# Designing a minibinder against flavodoxin

A surface that mixes aromatic rings with polar loops poses two chemical problems at once. A binder must cover the rings without crowding them, and it must replace the hydrogen bonds that polar groups lose when water is displaced. Here the surface belongs to flavodoxin, and the binder is a helical protein of 82 residues. All structures and outcomes below come from a computational model and, though plausible, are untested by experiment.

Target sequence: MKPLIVYYTWSGNTRKIAKLIQELTGGDIIELVPEKPYPSSYRETVEQAKKEIRENYKPPLKTKIESLEGYDLIFLGTPNWWGTVAPPVATFLSQYDLSGKKIAPFISHGGGGKQRIVEDIKRMCPGSKVLMELVVYYDGGKDLKRLVSDWVRKVLESNW

Starting binder sequence: MSEEEFERKVERFLERAEEVVRKLELTEGEREALRAKLRELAEESVEMGDDGALGVFRKIAERYRRGEISFEELLRRVEDAS

Co-folded model of the target and the binder:
Amino acid sequence: MKPLIVYYTWSGNTRKIAKLIQELTGGDIIELVPEKPYPSSYRETVEQAKKEIRENYKPPLKTKIESLEGYDLIFLGTPNWWGTVAPPVATFLSQYDLSGKKIAPFISHGGGGKQRIVEDIKRMCPGSKVLMELVVYYDGGKDLKRLVSDWVRKVLESNW
Amino acid sequence: MSEEEFERKVERFLERAEEVVRKLELTEGEREALRAKLRELAEESVEMGDDGALGVFRKIAERYRRGEISFEELLRRVEDAS
């Protein structure tokens, strides 16, 4: 059964990981796109993200997924924003029922690592089994392909 | 996060940023000024934990390398991004 790959990115780094997962698994790939894009300015985005996370705001998404039926495994991608998932990812997790599914998180970060991301995903998806996460510093550099390949193999082994 | 851990993460950012700085034709004074602004950006990026700051710098640096902006504008744009 094909996995579903769902991700959000501002920088594009999380997209790079998602594309590699798609190449390795043949999965369906979906980018979460908020109805109102974040600012192009980094500083403005940082401040808006801080406020949204503090207020537990879940921005509306342009992205609509017709059905999650037929997917047992979801690769879920997020940057680290203030220690947790980006708000568009929180919106996805709140709007779709992931009960009975396996979630493999992949995280891009600039120094925070995973912090509370995996814990927050588990809390928001109590009926799901959260598998081993991937944590990638920025674009992963020259090792990205190897890191993603090794991780996907482990995820698929633990899933099947 | 400990001060040692914070500093190590800032240095990691600065090492990645230095790969870009080396490609720019800068005087030593210009290089020192740019590194100071990059440290400010690195500290903010490490605190947020996000993956966006280095990419912003790379885009600004490429515009400078192409002659589209001056060194003063390079500094200003790096500062504003932090």

The binder's second helix lies against target Tyr42, Val46, Trp81 and Trp82, and the following loop reaches target Ser11, Asn13 and Ser108. Its first helix meets target Gly111, Tyr137 and Tyr138. Each variant carries one binder mutation and is compared with the current lead, initially the starting design.

## The central loop and third helix

A53R brings a large predicted loss. Binder Ala53, in the third helix, rests against target Tyr42, but with arginine the model finds no reliable binding arrangement. The long, charged side chain probably cannot be accommodated.

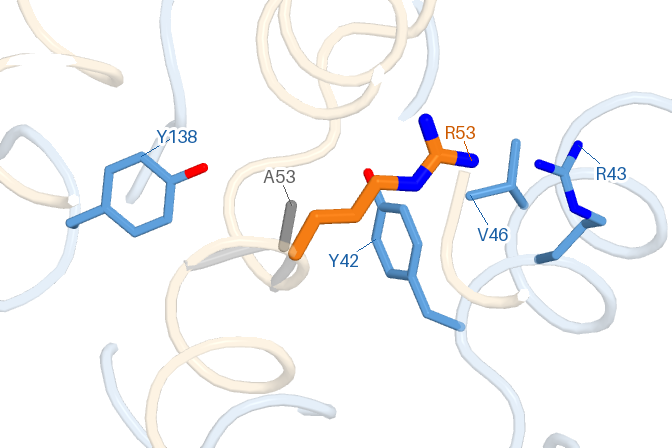
A53R overlaid on the earlier design's pose near target Tyr42, Arg43, Val46 and Tyr138, with the old side chain gray, the new one orange and target residues blue. Here and below, any dashes link polar atoms that lie close in one sampled model; the text counts only contacts that most of the models share.

A53S is predicted to impair binding. Serine keeps the contact with target Tyr42 and adds a hydrogen bond to target Tyr138. That bond may not repay the cost of removing water from a hydroxyl group.

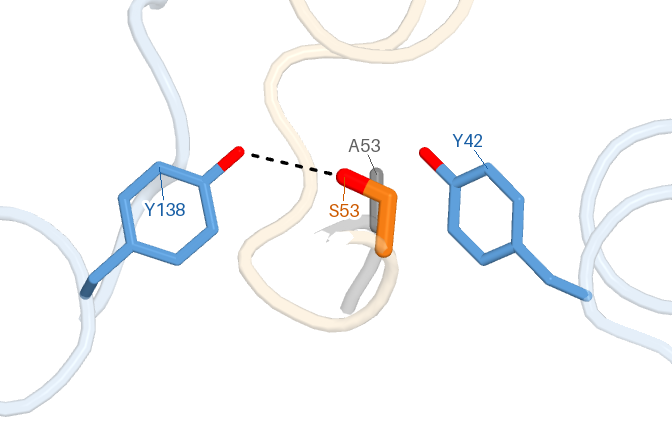
A53S with target Tyr42 and Tyr138.

D51N is inferior by the score. In the central loop, binder Asp51 hydrogen-bonds to target Ser11, Asn13 and Ser108. Asparagine keeps the bonds to Asn13 and Ser108 but loses Ser11, suggesting that this polar pocket prefers a charged acceptor to a neutral amide.

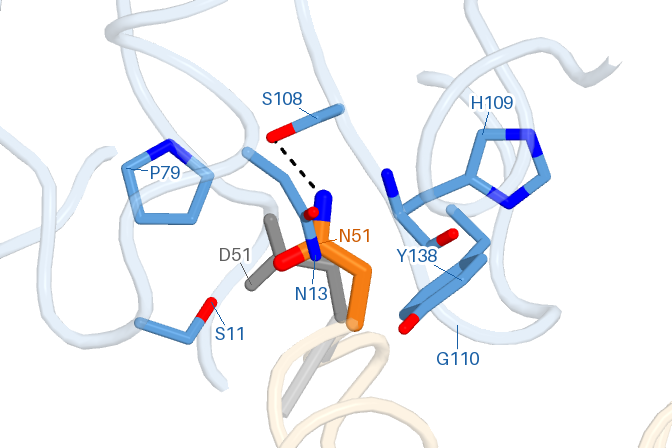
D51N with target Ser11, Asn13, Ser108, His109 and Tyr138.

## The binder's two ends

A81G gives a predicted gain. Binder Ala81, in the C-terminal tail, only grazes target Tyr42 and Arg43. Glycine forms a backbone-to-backbone hydrogen bond with Tyr42, while binder Asp80 gains a backbone bond with target Ser41. Removing the methyl group probably lets the main chain settle closer. Although binder Phe13 loses a backbone bond with target Tyr137, this variant becomes the current lead.

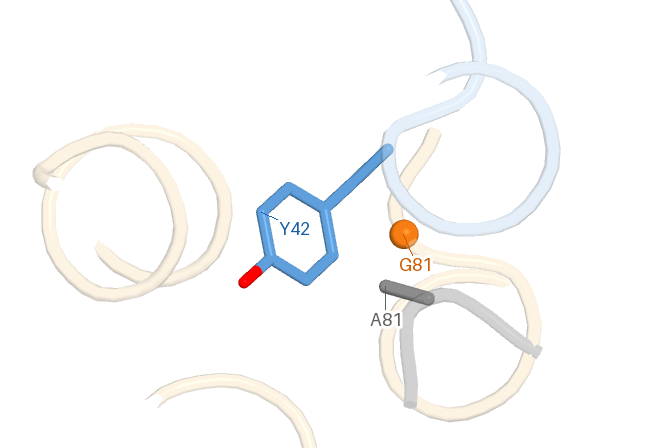
A81G with target Tyr42.

K9E is predicted to improve binding greatly. Binder Lys9, in the first helix, touches target Gly111 and hydrogen-bonds to its backbone. Glutamate keeps the contact but loses the bond, so the contacts do not explain the gain. The reversed charge may suit the wider electrostatic surroundings. The current lead now carries both A81G and K9E.

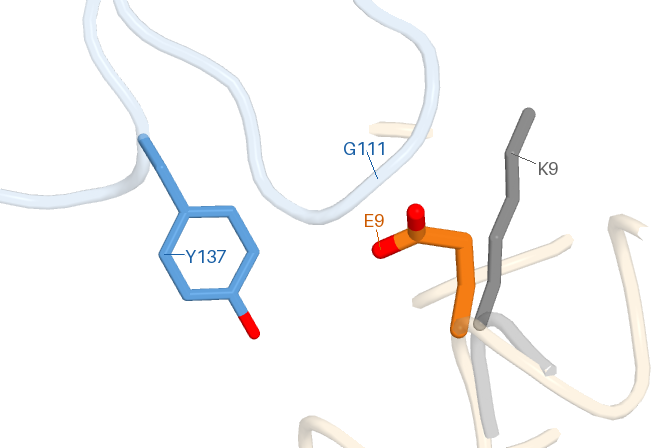
K9E with target Gly111 and Tyr137.

## The faces of the first and second helices

M48W produces a predicted loss. Binder Met48, in the second helix, nestles against target Val46, Trp81 and Trp82. Tryptophan also reaches target Tyr42, Thr45 and Ala49, but binder Glu44 loses contact with Val46 and binder Asp80 loses its bond to target Ser41. The rigid ring may gain its extra contacts by displacing neighbors that flexible methionine leaves undisturbed.

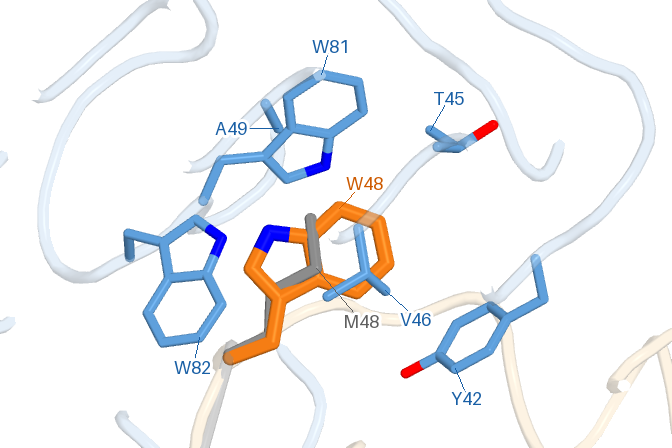
M48W with target Tyr42, Thr45, Val46, Ala49, Trp81 and Trp82.

R16V is predicted to impair binding. Binder Arg16 extends from the first helix to lie against target Tyr137, whereas valine makes no lasting contact with the target. It is probably too short to reach the ring.

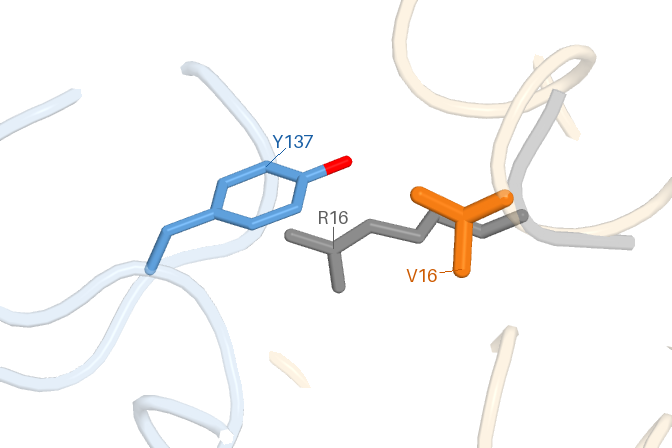
R16V with target Tyr137.

L41A is inferior by the score. Binder Leu41, in the second helix, covers part of target Tyr42, and alanine gives up that contact. Binder Ser45 now touches the ring and binder Glu79 gains a salt bridge with target Arg43, but these apparently cannot replace leucine's hydrophobic surface.

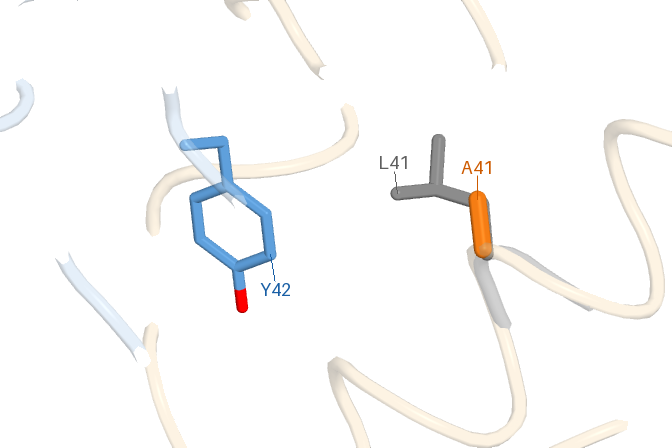
L41A with target Tyr42.

E44P leads to a predicted loss. Binder Glu44 touches target Tyr42, Arg43 and Val46 and forms a salt bridge with Arg43, though it also sits near the like charge of target Glu47. Proline retains only the Val46 contact. Lacking an amide hydrogen, it may also distort the second helix, so the salt bridge's contribution cannot be isolated.

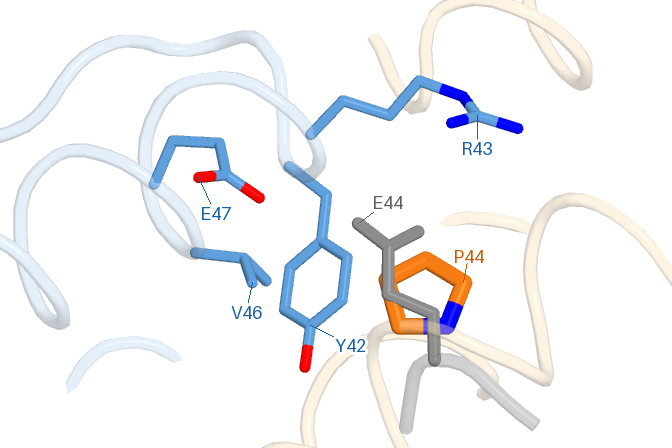
E44P with target Tyr42, Arg43, Val46 and Glu47.

## Around target Tyr42

A53W is predicted to impair binding severely. Like alanine, tryptophan touches target Tyr42, but binder Leu41 loses contact with that ring and binder Ser45 loses its hydrogen bond to target Tyr138. The bulky indole seems to push its neighbors away.

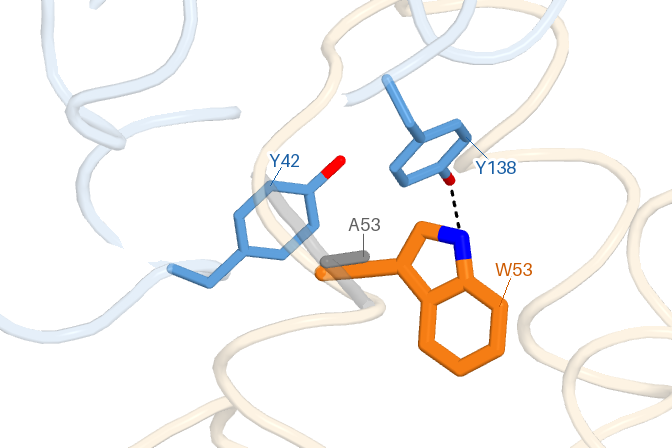
A53W with target Tyr42 and Tyr138.

A53I is far inferior by the score. Isoleucine preserves the contact with target Tyr42, while binder Glu44 parts from target Val46. Even a medium-sized nonpolar side chain appears too large here.

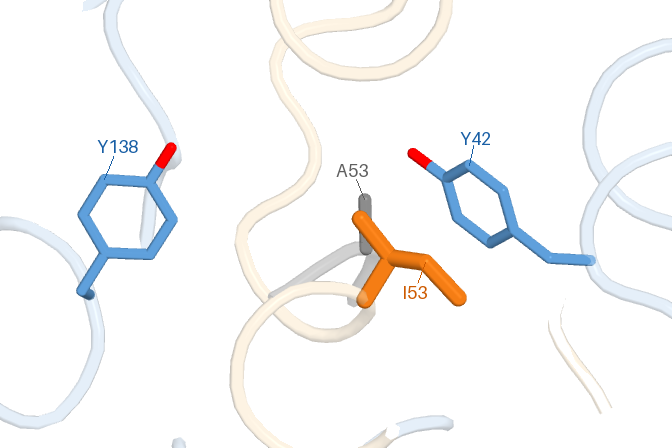
A53I with target Tyr42 and Tyr138.

A53S, now made in the lead carrying A81G and K9E, gives a large predicted loss. Serine again touches target Tyr42 and hydrogen-bonds to target Tyr138, and the contacts do not show why the penalty is greater this time. Together, the substitutions suggest that this position needs a side chain both small and nonpolar.

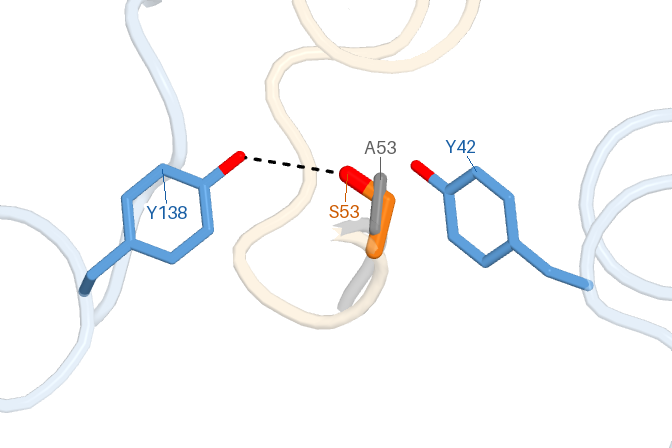
A53S with target Tyr42 and Tyr138.

G81L causes a large predicted loss. Leucine lies against target Tyr42 but forfeits the backbone hydrogen bond that glycine makes there. Binder Asp80 and Ser82 also lose contacts with target Ser41. As with alanine, a side chain seems to obstruct the tail's close approach.

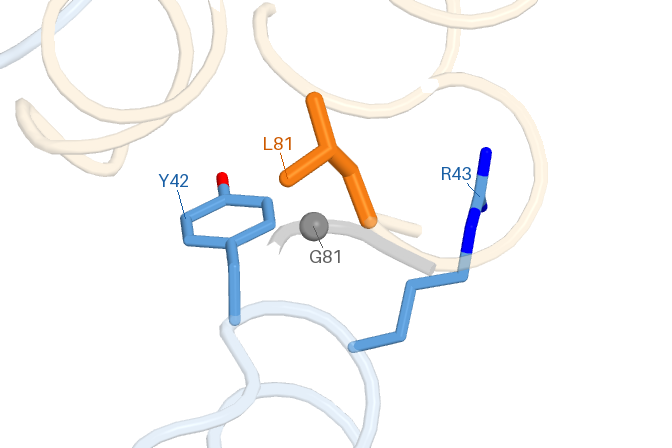
G81L with target Tyr42 and Arg43.

## The loop and its junction with the third helix

G52S is predicted to impair binding. Binder Gly52, at the start of the third helix, makes only glancing contact with the target. Serine presses against target Trp10 and Tyr42 without gaining a hydrogen bond to either. It may bury an unsatisfied hydroxyl or restrict the turn out of the loop.

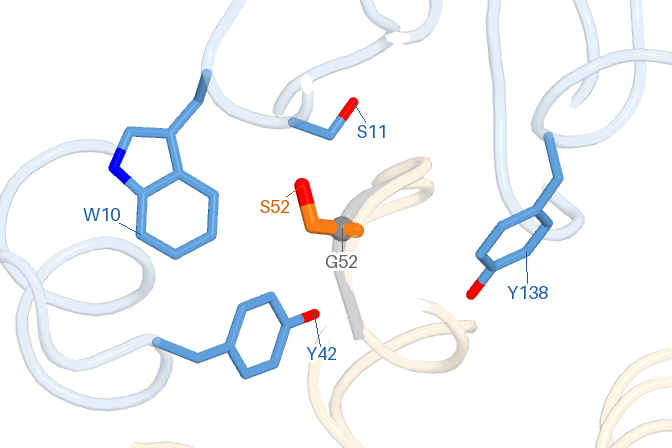
G52S with target Trp10, Ser11, Tyr42 and Tyr138.

D50K is far inferior by the score. Binder Asp50 hydrogen-bonds to target Tyr42 and, through its backbone, to target Gly110. Lysine touches target Trp10, Tyr42 and Trp81 but loses both bonds. Neighboring binder Asp51 also loses its backbone bond with target Asn13, suggesting that the disturbance spreads along the loop.

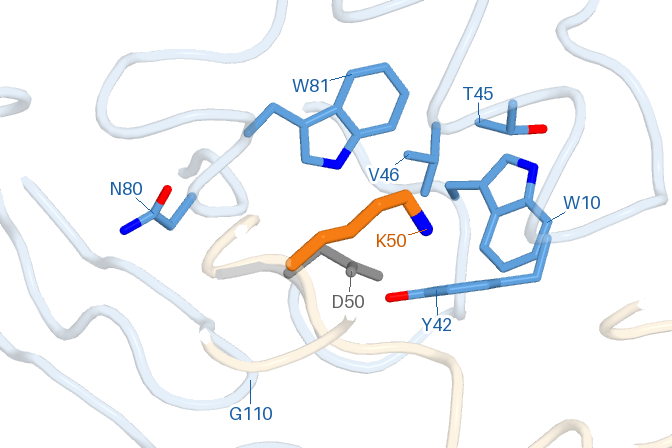
D50K with target Trp10, Tyr42, Trp81 and Gly110.

D51Q results in a large predicted loss. Glutamine still occupies the polar pocket and hydrogen-bonds to target Ser108, but aspartate's bonds to target Ser11 and Asn13 disappear. Since asparagine also falls short, charge probably matters, and glutamine's extra length may further spoil the geometry.

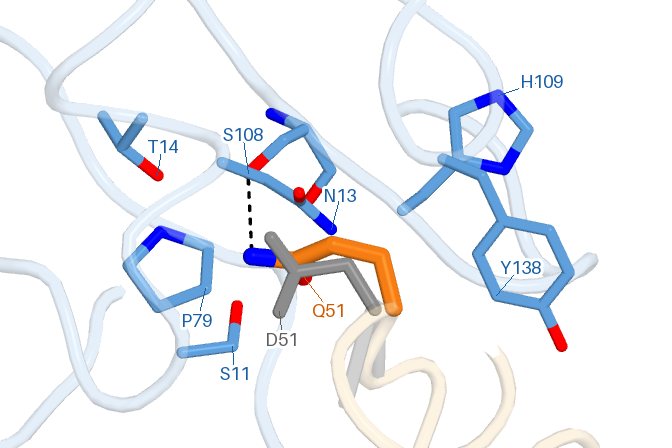
D51Q with target Ser11, Asn13, Ser108, His109 and Tyr138.

## Along the first helix

F13P is predicted to impair binding severely. In the current lead, binder Phe13 only brushes target Tyr137 and Tyr138, and proline just grazes Tyr137. Farther away, binder Met48 and Gly49 lose their backbone-to-backbone bonds with target Trp82 and Gly110, respectively. Proline probably distorts the helix and shifts the rest of the interface.

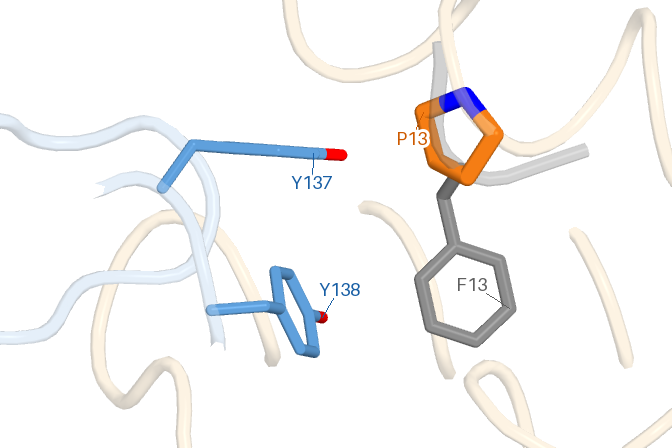
F13P with target Tyr137 and Tyr138.

E9M brings a large predicted loss. Methionine touches target Gly111 just as glutamate does, so the contacts again offer no explanation. Glutamate's advantage over both lysine and methionine suggests that negative charge is useful here.

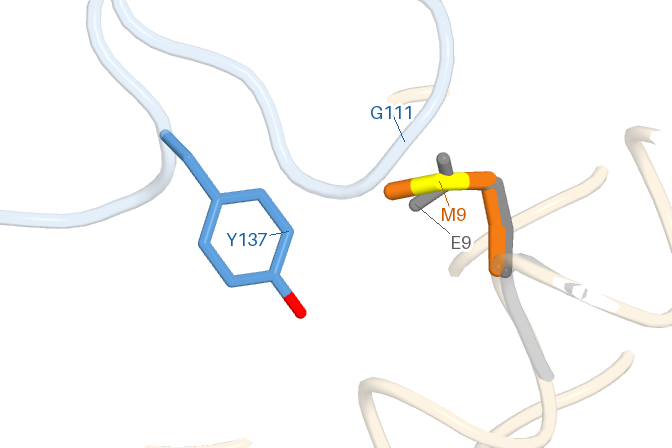
E9M with target Gly111 and Tyr137.

## What the site favors

The best design carries K9E and A81G. It is far superior to the starting design by the score, and its interface is predicted with confidence.

Final binder sequence: MSEEEFEREVERFLERAEEVVRKLELTEGEREALRAKLRELAEESVEMGDDGALGVFRKIAERYRRGEISFEELLRRVEDGS

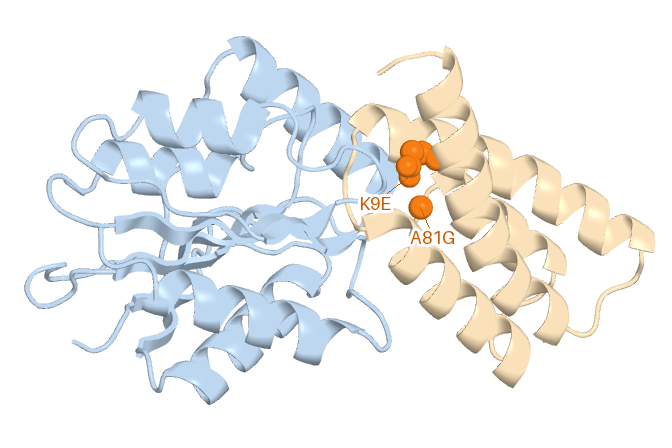
The final complex, with the target pale blue, the binder pale orange and side chains that differ from the start shown as orange spheres.

The predictions favor a central loop anchored by short, acidic side chains. Binder Asp51 bonds to target Ser11, Asn13 and Ser108, while binder Asp50 engages target Tyr42 and Gly110. They also favor glutamate at binder position 9, although no specific interaction accounts for it.

Around the aromatic rings, the preferred size depends on position. The model favors binder Leu41 and Ala53 against target Tyr42, flexible Met48 against target Trp81 and Trp82, and long Arg16 against target Tyr137. Binder Glu44 supplies a salt bridge to target Arg43. Glycine is preferred at binder positions 52 and 81, where the backbone appears to need freedom or a close approach.

The predictions argue against bulk or polarity at binder position 53, loss of the loop's negative charges, shorter side chains at positions 16 and 41, and proline at helical positions 13 and 44. Extra contacts alone are a poor guide: the model favors side chains that fit the available space and preserve the surrounding hydrogen bonds.